# Recognition of a ParE-like toxin by a nanobody

A methionine projects from a helix at the centre of this binding site, with hydrophobic neighbours around it and acidic side chains to either side. The site belongs to a ParE-like toxin of a type II ParDE toxin-antitoxin system from Anaeroplasma, and the binder was a nanobody (VHH). All structures and binding outcomes described here were predicted by computation, and none came from an assay.

Target sequence, possibly a single domain: MIYSYELTDLVIKDIDDTLNYISNKLCNKKAAIDLMNNIEACINNICAFPLSYSNCNYYLIKDDSIRHAVIKNYILVFKIYDNKIIFLRFKYSKQNKIL

Starting nanobody: QVQLVESGGGLVQAGGSLRLSCAVSGRIPRIYGAGWFRQAPGKEREFVATISWSGGFTLYADSVKGRFTISRDTAKNMVFLQMNSLKIEDTALYYCAVQVRFRLSGVFEPGGYDYWGQGTQVTVSS

Backbone model:
Amino acid sequence: MIYSYELTDLVIKDIDDTLNYISNKLCNKKAAIDLMNNIEACINNICAFPLSYSNCNYYLIKDDSIRHAVIKNYILVFKIYDNKIIFLRFKYSKQNKIL
Amino acid sequence: QVQLVESGGGLVQAGGSLRLSCAVSGRIPRIYGAGWFRQAPGKEREFVATISWSGGFTLYADSVKGRFTISRDTAKNMVFLQMNSLKIEDTALYYCAVQVRFRLSGVFEPGGYDYWGQGTQVTVSS
Repeated sequence: MIYSYELTDLVIKDIDDTLNYISNKLCNKKAAIDLMNNIEACINNICAFPLSYSNCNYYLIKDDSIRHAVIKNYILVFKIYDNKIIFLRFKYSKQNKIL
Repeated sequence: QVQLVESGGGLVQAGGSLRLSCAVSGRIPRIYGAGWFRQAPGKEREFVATISWSGGFTLYADSVKGRFTISRDTAKNMVFLQMNSLKIEDTALYYCAVQVRFRLSGVFEPGGYDYWGQGTQVTVSS
């Protein structure tokens, strides 16, 4: 069963800002295209298997419905609500255990 | 439901400029992005430029980067393509297209867009 989904204005802006930075500021169109493909594949997989992703403490608030997926150096934060996925944020994850 | 009408094409001398406009009308759902494609006689339709509807993300084909600028006016539901330093190779039928479903990986392909205009001819002469 595939969940329907919604994108918040914030997550759309997060994604747009990131892609624009990579493509235009870093002048790396290929990396931006690769990230676009990875984000879309991740969204599709989340909608198919949302419970396979770990709970997320990005907001520093325990909420079992909020989970995250790792995409390269970024995280995509989403919430499971009824039978729908709500994508909340897309942020650079400084890997040294930024939680 | 959704109709797109391009305008602003025409005949222009090499090195010149044109500004294409695309008006989006009808029962317009949420637009996630817009793009311009072009098709020269005997060739496949090719990607020119894309813009997210928020305006924060733009991409251009390598052949037009630095010369063309895509923009949009969300209040008027319009999409624009400013074309500078035109070359003979830019001669083509130019199409605008919009996305009403969120799609990232498809922005370079015609199949990534949901509604299309009929096209406006740009002819660049030497």

Numbering runs sequentially along each chain, without an antibody scheme. At the outset, the binder's CDR2 and CDR3 converged on that methionine, M36, while CDR1 reached the target's D9 and I12. Each variant added one mutation to the current lead, the best design so far, and was compared with it.

## The CDR3 tip on the helical face

L104M ranked about level with the starting design. The binder's leucine had packed against the target's I15, M36 and I39, with a backbone hydrogen bond to E40. Methionine kept that bond and the M36 contact but traded the isoleucines for E40, suggesting that the exact packing mattered little.

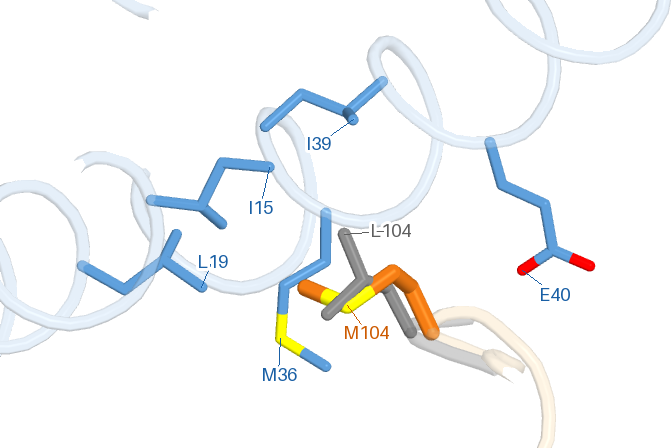
L104M near target I15, L19, M36, I39 and E40, with the old side chain gray, the new one orange and target residues blue. Each close-up shows one of several predicted models, with close polar atoms joined by dashes; a bond that most other predictions lack is treated as absent in the text.

The predicted effect of L104I was neutral. The β-branched isomer still lay against the target's M36 and I39, but lost I15 and the backbone bond to E40, at no evident cost.

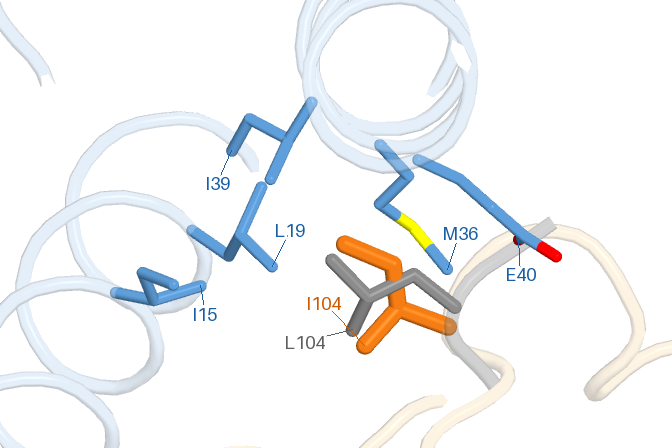
L104I with target I15, L19, M36, I39 and E40.

## Facing the target's D16 and E40

S52D came out far behind in the prediction. This CDR2 serine had hydrogen-bonded to the target's D16, and with aspartate the nanobody could not be placed reliably. Repulsion between neighbouring carboxylates was the likely cause.

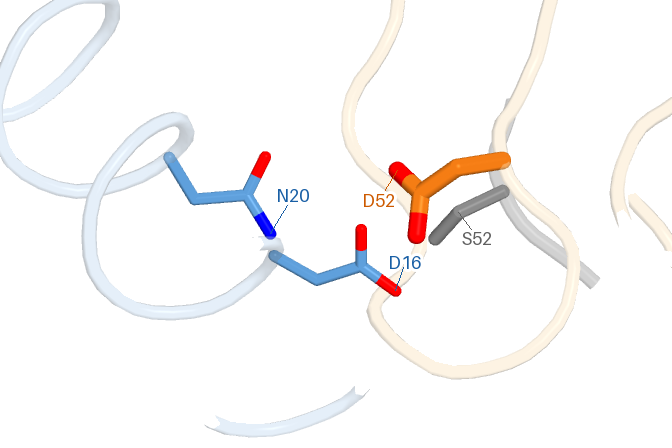
S52D with target D16 and N20.

R103Y neither outperformed nor underperformed the current lead in silico. The CDR3 arginine only grazed the target's E40, as did tyrosine, so the positive charge apparently contributed little in this design.

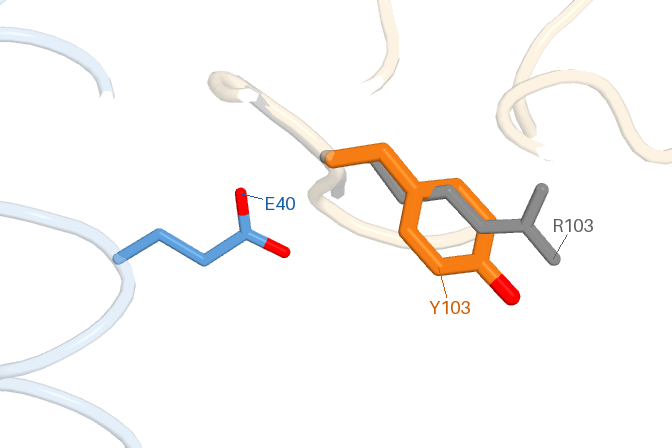
R103Y beside target E40.

R103L also left the ranking essentially unchanged. Leucine stayed at the fringe of the target's E40, and although the binder's L104 and S105 each lost a contact with that glutamate, the interface tolerated an aliphatic side chain here.

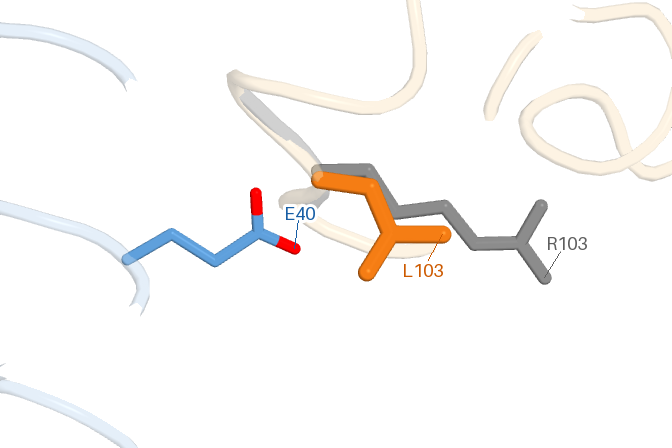
R103L beside target E40.

## CDR1 and the length of CDR3

Y32A underperformed by a wide margin in silico. The CDR1 tyrosine had rested on the target's I12, and the alanine variant yielded no dependable binding geometry. A methyl group presumably could not cover the hydrophobic surface that the ring had buried.

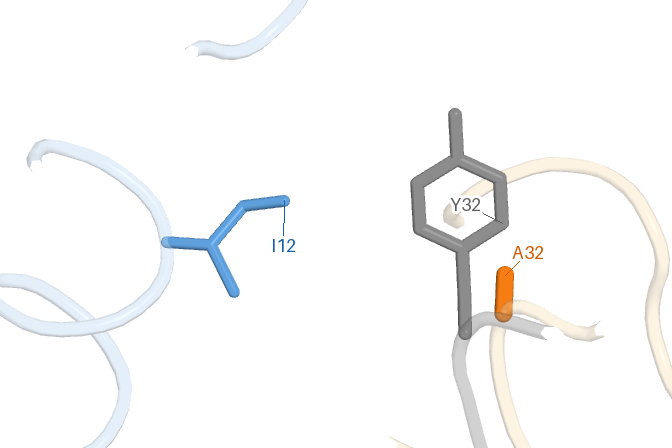
Y32A beside target I12.

For S105T, the prediction was about even. Like serine, threonine packed against the target's N37 and E40 and hydrogen-bonded to E40 through both backbone and side chain. The hydroxyl was preserved, and the added methyl made no new contact.

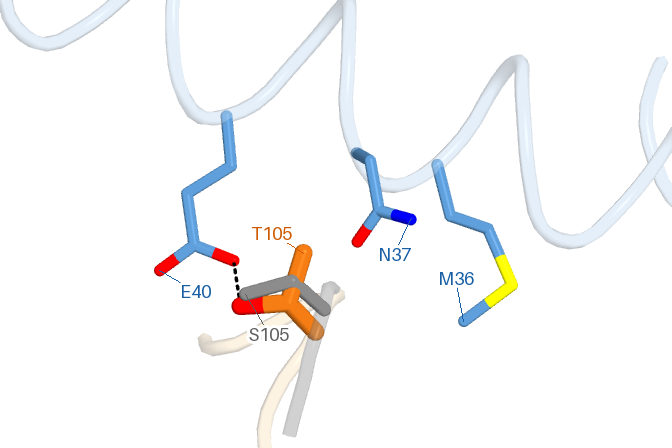
S105T with target M36, N37 and E40.

F102L ranked alongside the current lead. The CDR3 phenylalanine had spanned the target's L7, I15 and I43, whereas leucine reached only L7. The binder's R30 gained a hydrogen bond to the L7 backbone, but the contacts did not clearly explain why the lost packing cost so little.

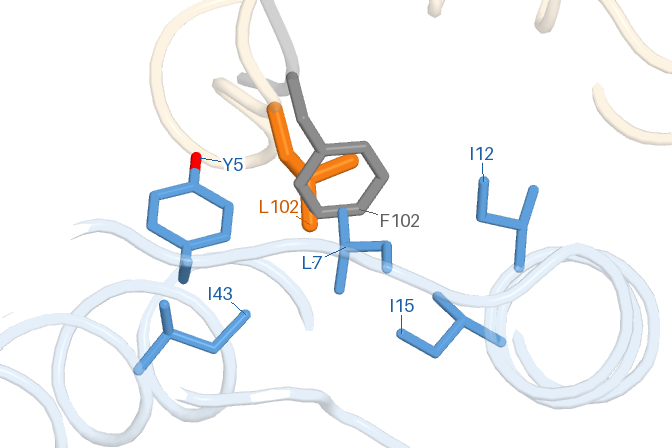
F102L with target Y5, L7, I12, I15 and I43.

G106N had no appreciable predicted effect. The CDR3 glycine had only brushed the target's E40, and asparagine found no lasting partner, as expected for a position at the edge of the interface.

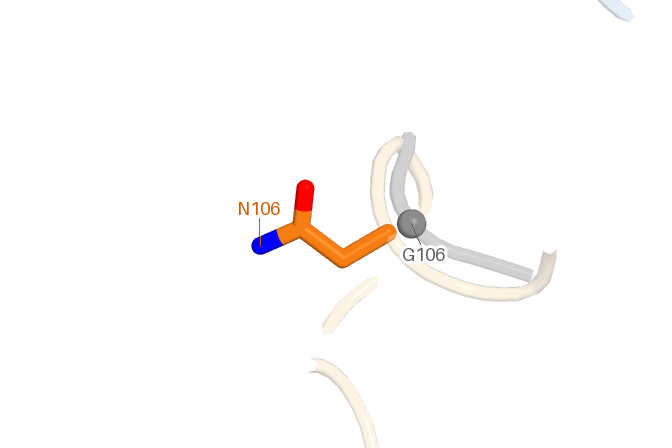
G106N, with no target residue close enough to be drawn.

## CDR2 and the flanks of CDR3

G56T came out ahead in the prediction and became the current lead. Glycine at this CDR2 position had scarcely reached the target's N20, while threonine formed a backbone hydrogen bond to it. Its more restricted backbone may have steadied the loop against the helix. The bond from the binder's R30 to the target's L7 appeared too, but it had also arisen in neutral variants.

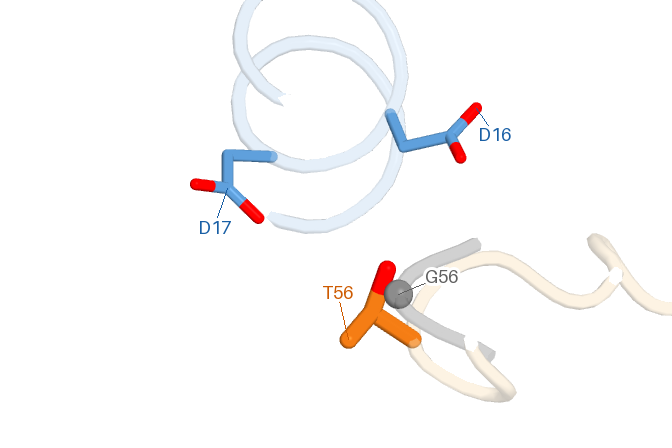
G56T with target D16 and D17.

V107F, made on the G56T design, ranked lower. Both CDR3 side chains packed on the target's M36, and the binder's F102 even gained a backbone hydrogen bond to the target's Y5. The contacts did not account for the decline, though the ring may have been too bulky.

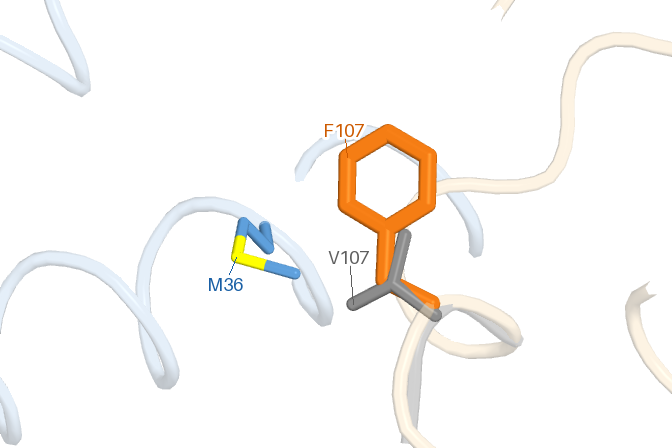
V107F beside target M36.

The predicted effect of R103P was strongly negative. Arginine had made only marginal contact with the target's E40, yet proline left the complex without a credible arrangement. Since tyrosine and leucine had been tolerated, the likely cause lay in the backbone: proline restricts its rotation and removes an amide hydrogen.

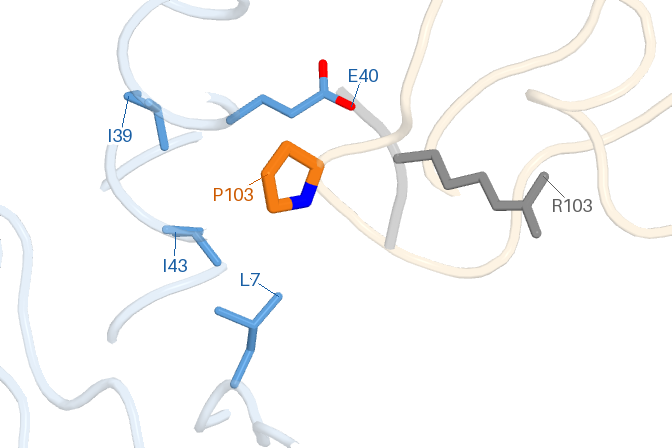
R103P with target L7, I39, E40 and I43.

S52I greatly outperformed the current lead in silico and replaced it, with G56T retained. By this stage the serine was hardly in contact with the target's D16, and isoleucine packed against it. The binder's T56 and F57 gained backbone hydrogen bonds to D16, and T56 added a side-chain bond to the target's N20. Where aspartate had brought a like charge, a neutral branched side chain apparently seated CDR2 so that its backbone could engage the carboxylate.

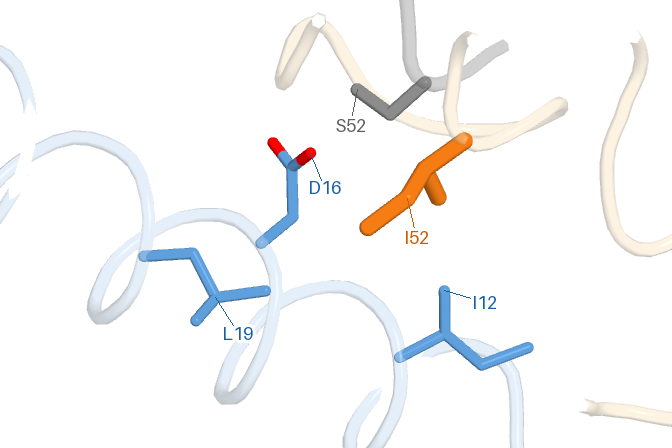
S52I with target I12, D16 and L19.

R103K ranked about the same as the G56T/S52I design. Lysine kept the positive charge and, like arginine, only skirted the target's E40, again suggesting indifference to the side chain when the backbone was left free.

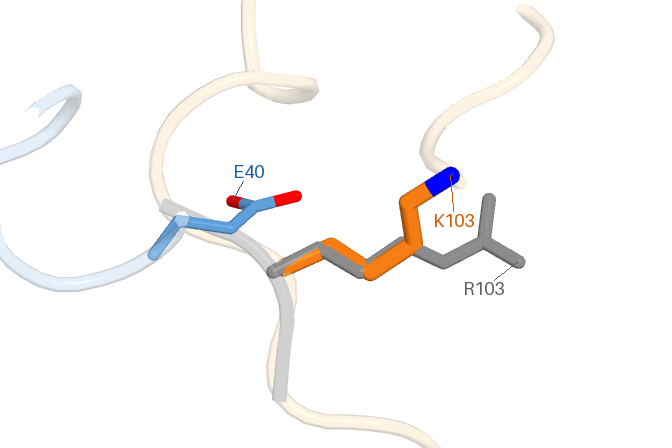
R103K beside target E40.

## The hydrophobic centre and its rim

L104G ranked higher and joined G56T/S52I in the current lead. Glycine gave up leucine's packing on the target's M36 and I39 but kept the backbone bond to E40. The binder's S105 lost packing on N37 and E40, while Y32 gained packing and a hydrogen bond at the target's L7, and R101 met the target's Y5. Removing bulk, which methionine and isoleucine had preserved, probably let the loops settle towards the target's strand.

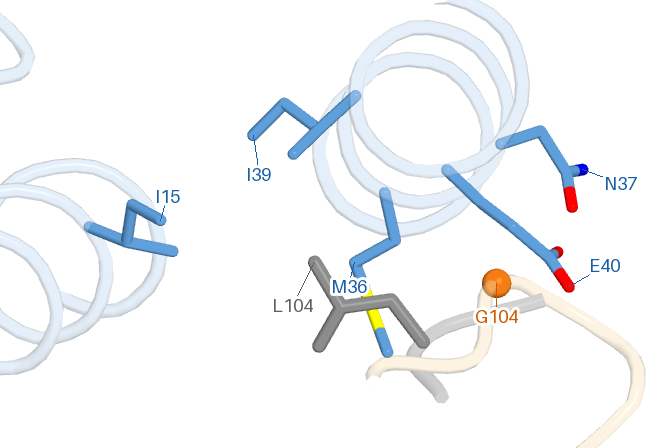
L104G with target I15, M36, N37, I39 and E40.

Y32R ranked far lower than this lead. Arginine still lay against the target's L7 and I12, but tyrosine's hydrogen bond to the L7 backbone vanished, as did the one from the binder's R30. Together with the alanine result, this suggested a need for the rigid ring and perhaps its hydroxyl, which a flexible, charged chain could not supply.

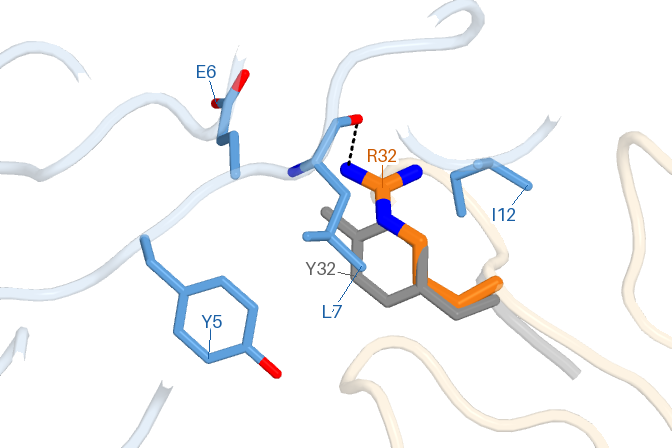
Y32R with target Y5, E6, L7 and I12.

With F57M, the predicted effect was sharply negative. The CDR2 phenylalanine had covered the target's L19, N20, A32 and M36, and methionine kept all but N20. However, the backbone bonds from binder positions 56 and 57 to the target's D16 were lost, along with I52's packing on it, and new contacts by the binder's I52 and W53 did not compensate. The ring seemed to hold the loop in register.

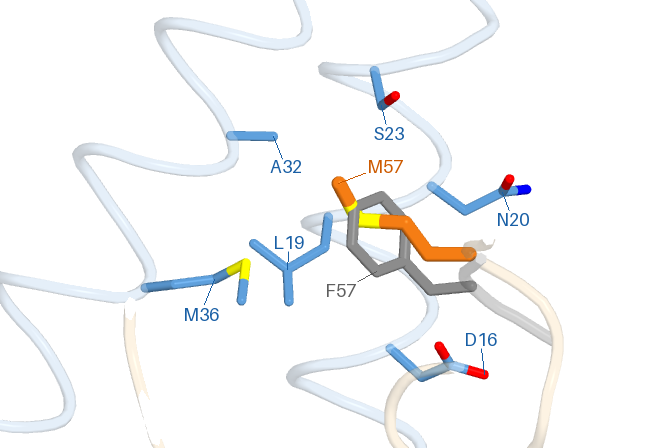
F57M with target D16, L19, N20, S23, A32 and M36.

G104N fell far behind in the prediction. Asparagine hydrogen-bonded to the target's N44 but lost glycine's backbone bond to E40. The binder's F102 also withdrew from the target's I15 and M36, and L59 left M36. Larger hydrophobic residues had been accommodated here earlier, so the polar amide, more than size alone, may have displaced the loop.

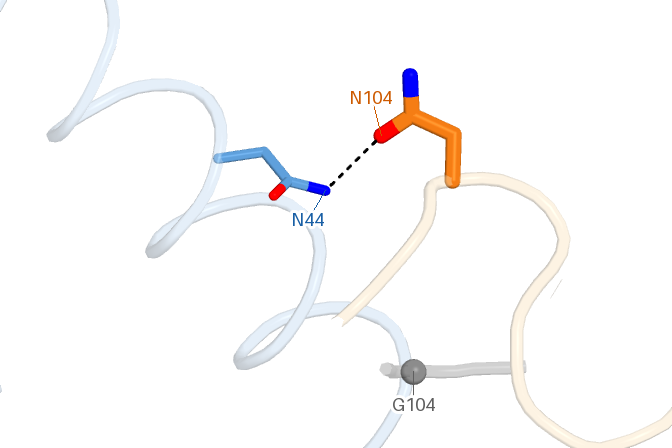
G104N beside target N44, with the old binder laid onto the new pose.

S54T came out about level in the prediction and was not kept. The CDR2 serine lay at the margin of the target's D9 and I12, and threonine only brushed I12, so the extra methyl apparently had little to engage.

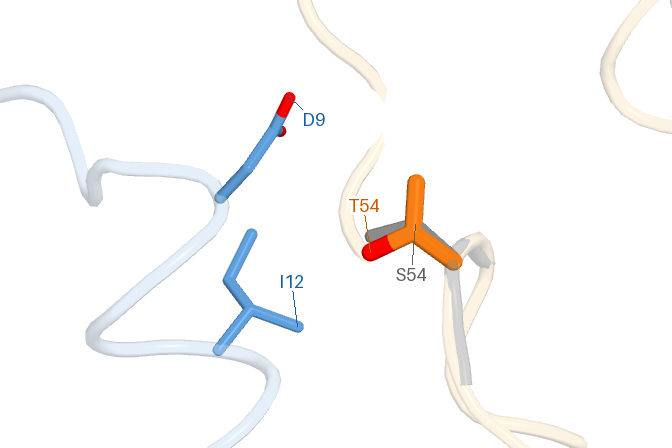
S54T with target D9 and I12.

## The assembled interface

The best design overall was G56T/S52I/L104G, which ranked far higher than the starting nanobody and had a confidently predicted interface.

Final nanobody: QVQLVESGGGLVQAGGSLRLSCAVSGRIPRIYGAGWFRQAPGKEREFVATIIWSGTFTLYADSVKGRFTISRDTAKNMVFLQMNSLKIEDTALYYCAVQVRFRGSGVFEPGGYDYWGQGTQVTVSS

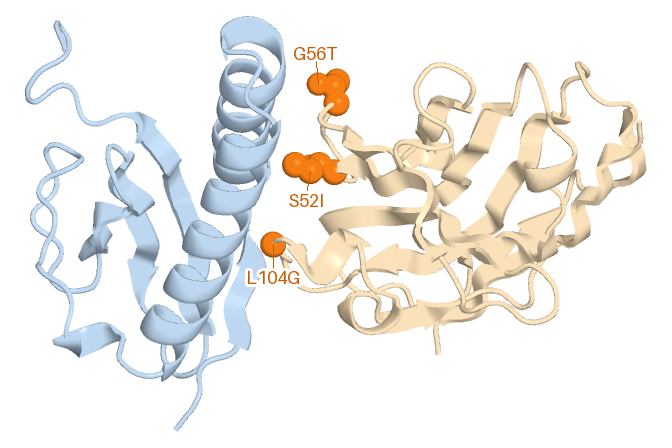
The whole final complex, with the target pale blue, the binder pale orange and side chains that differ from the start as orange spheres.

The predictions favored aromatic anchors at two binder positions: Y32 against the target's L7 and I12, and F57 across its L19, A32 and M36. Beside the target's D16 and N20, they favored a neutral, branched residue at 52 and threonine at 56, with the CDR2 backbone bonding to D16. In CDR3 they favored glycine at 104, whose backbone bonded to the target's E40, and a compact valine at 107.

In the final model, the binder's F102 lay in the hydrophobic patch around the target's L7, I15, M36, I39 and I43, and R103 formed a salt bridge with E40, although both positions had tolerated substitution in earlier designs. The binder's R30 paired with the target's E6 and D9 but was never mutated. Positions 54, 105 and 106 accepted the small polar replacements tried.

The changes to avoid, by the same predictions, were a negative charge at 52, loss of the ring at 32 or 57, proline at 103, asparagine at 104 and phenylalanine at 107. Overall, the modelled target favored loops seated for backbone hydrogen bonding over added side-chain bulk in CDR3.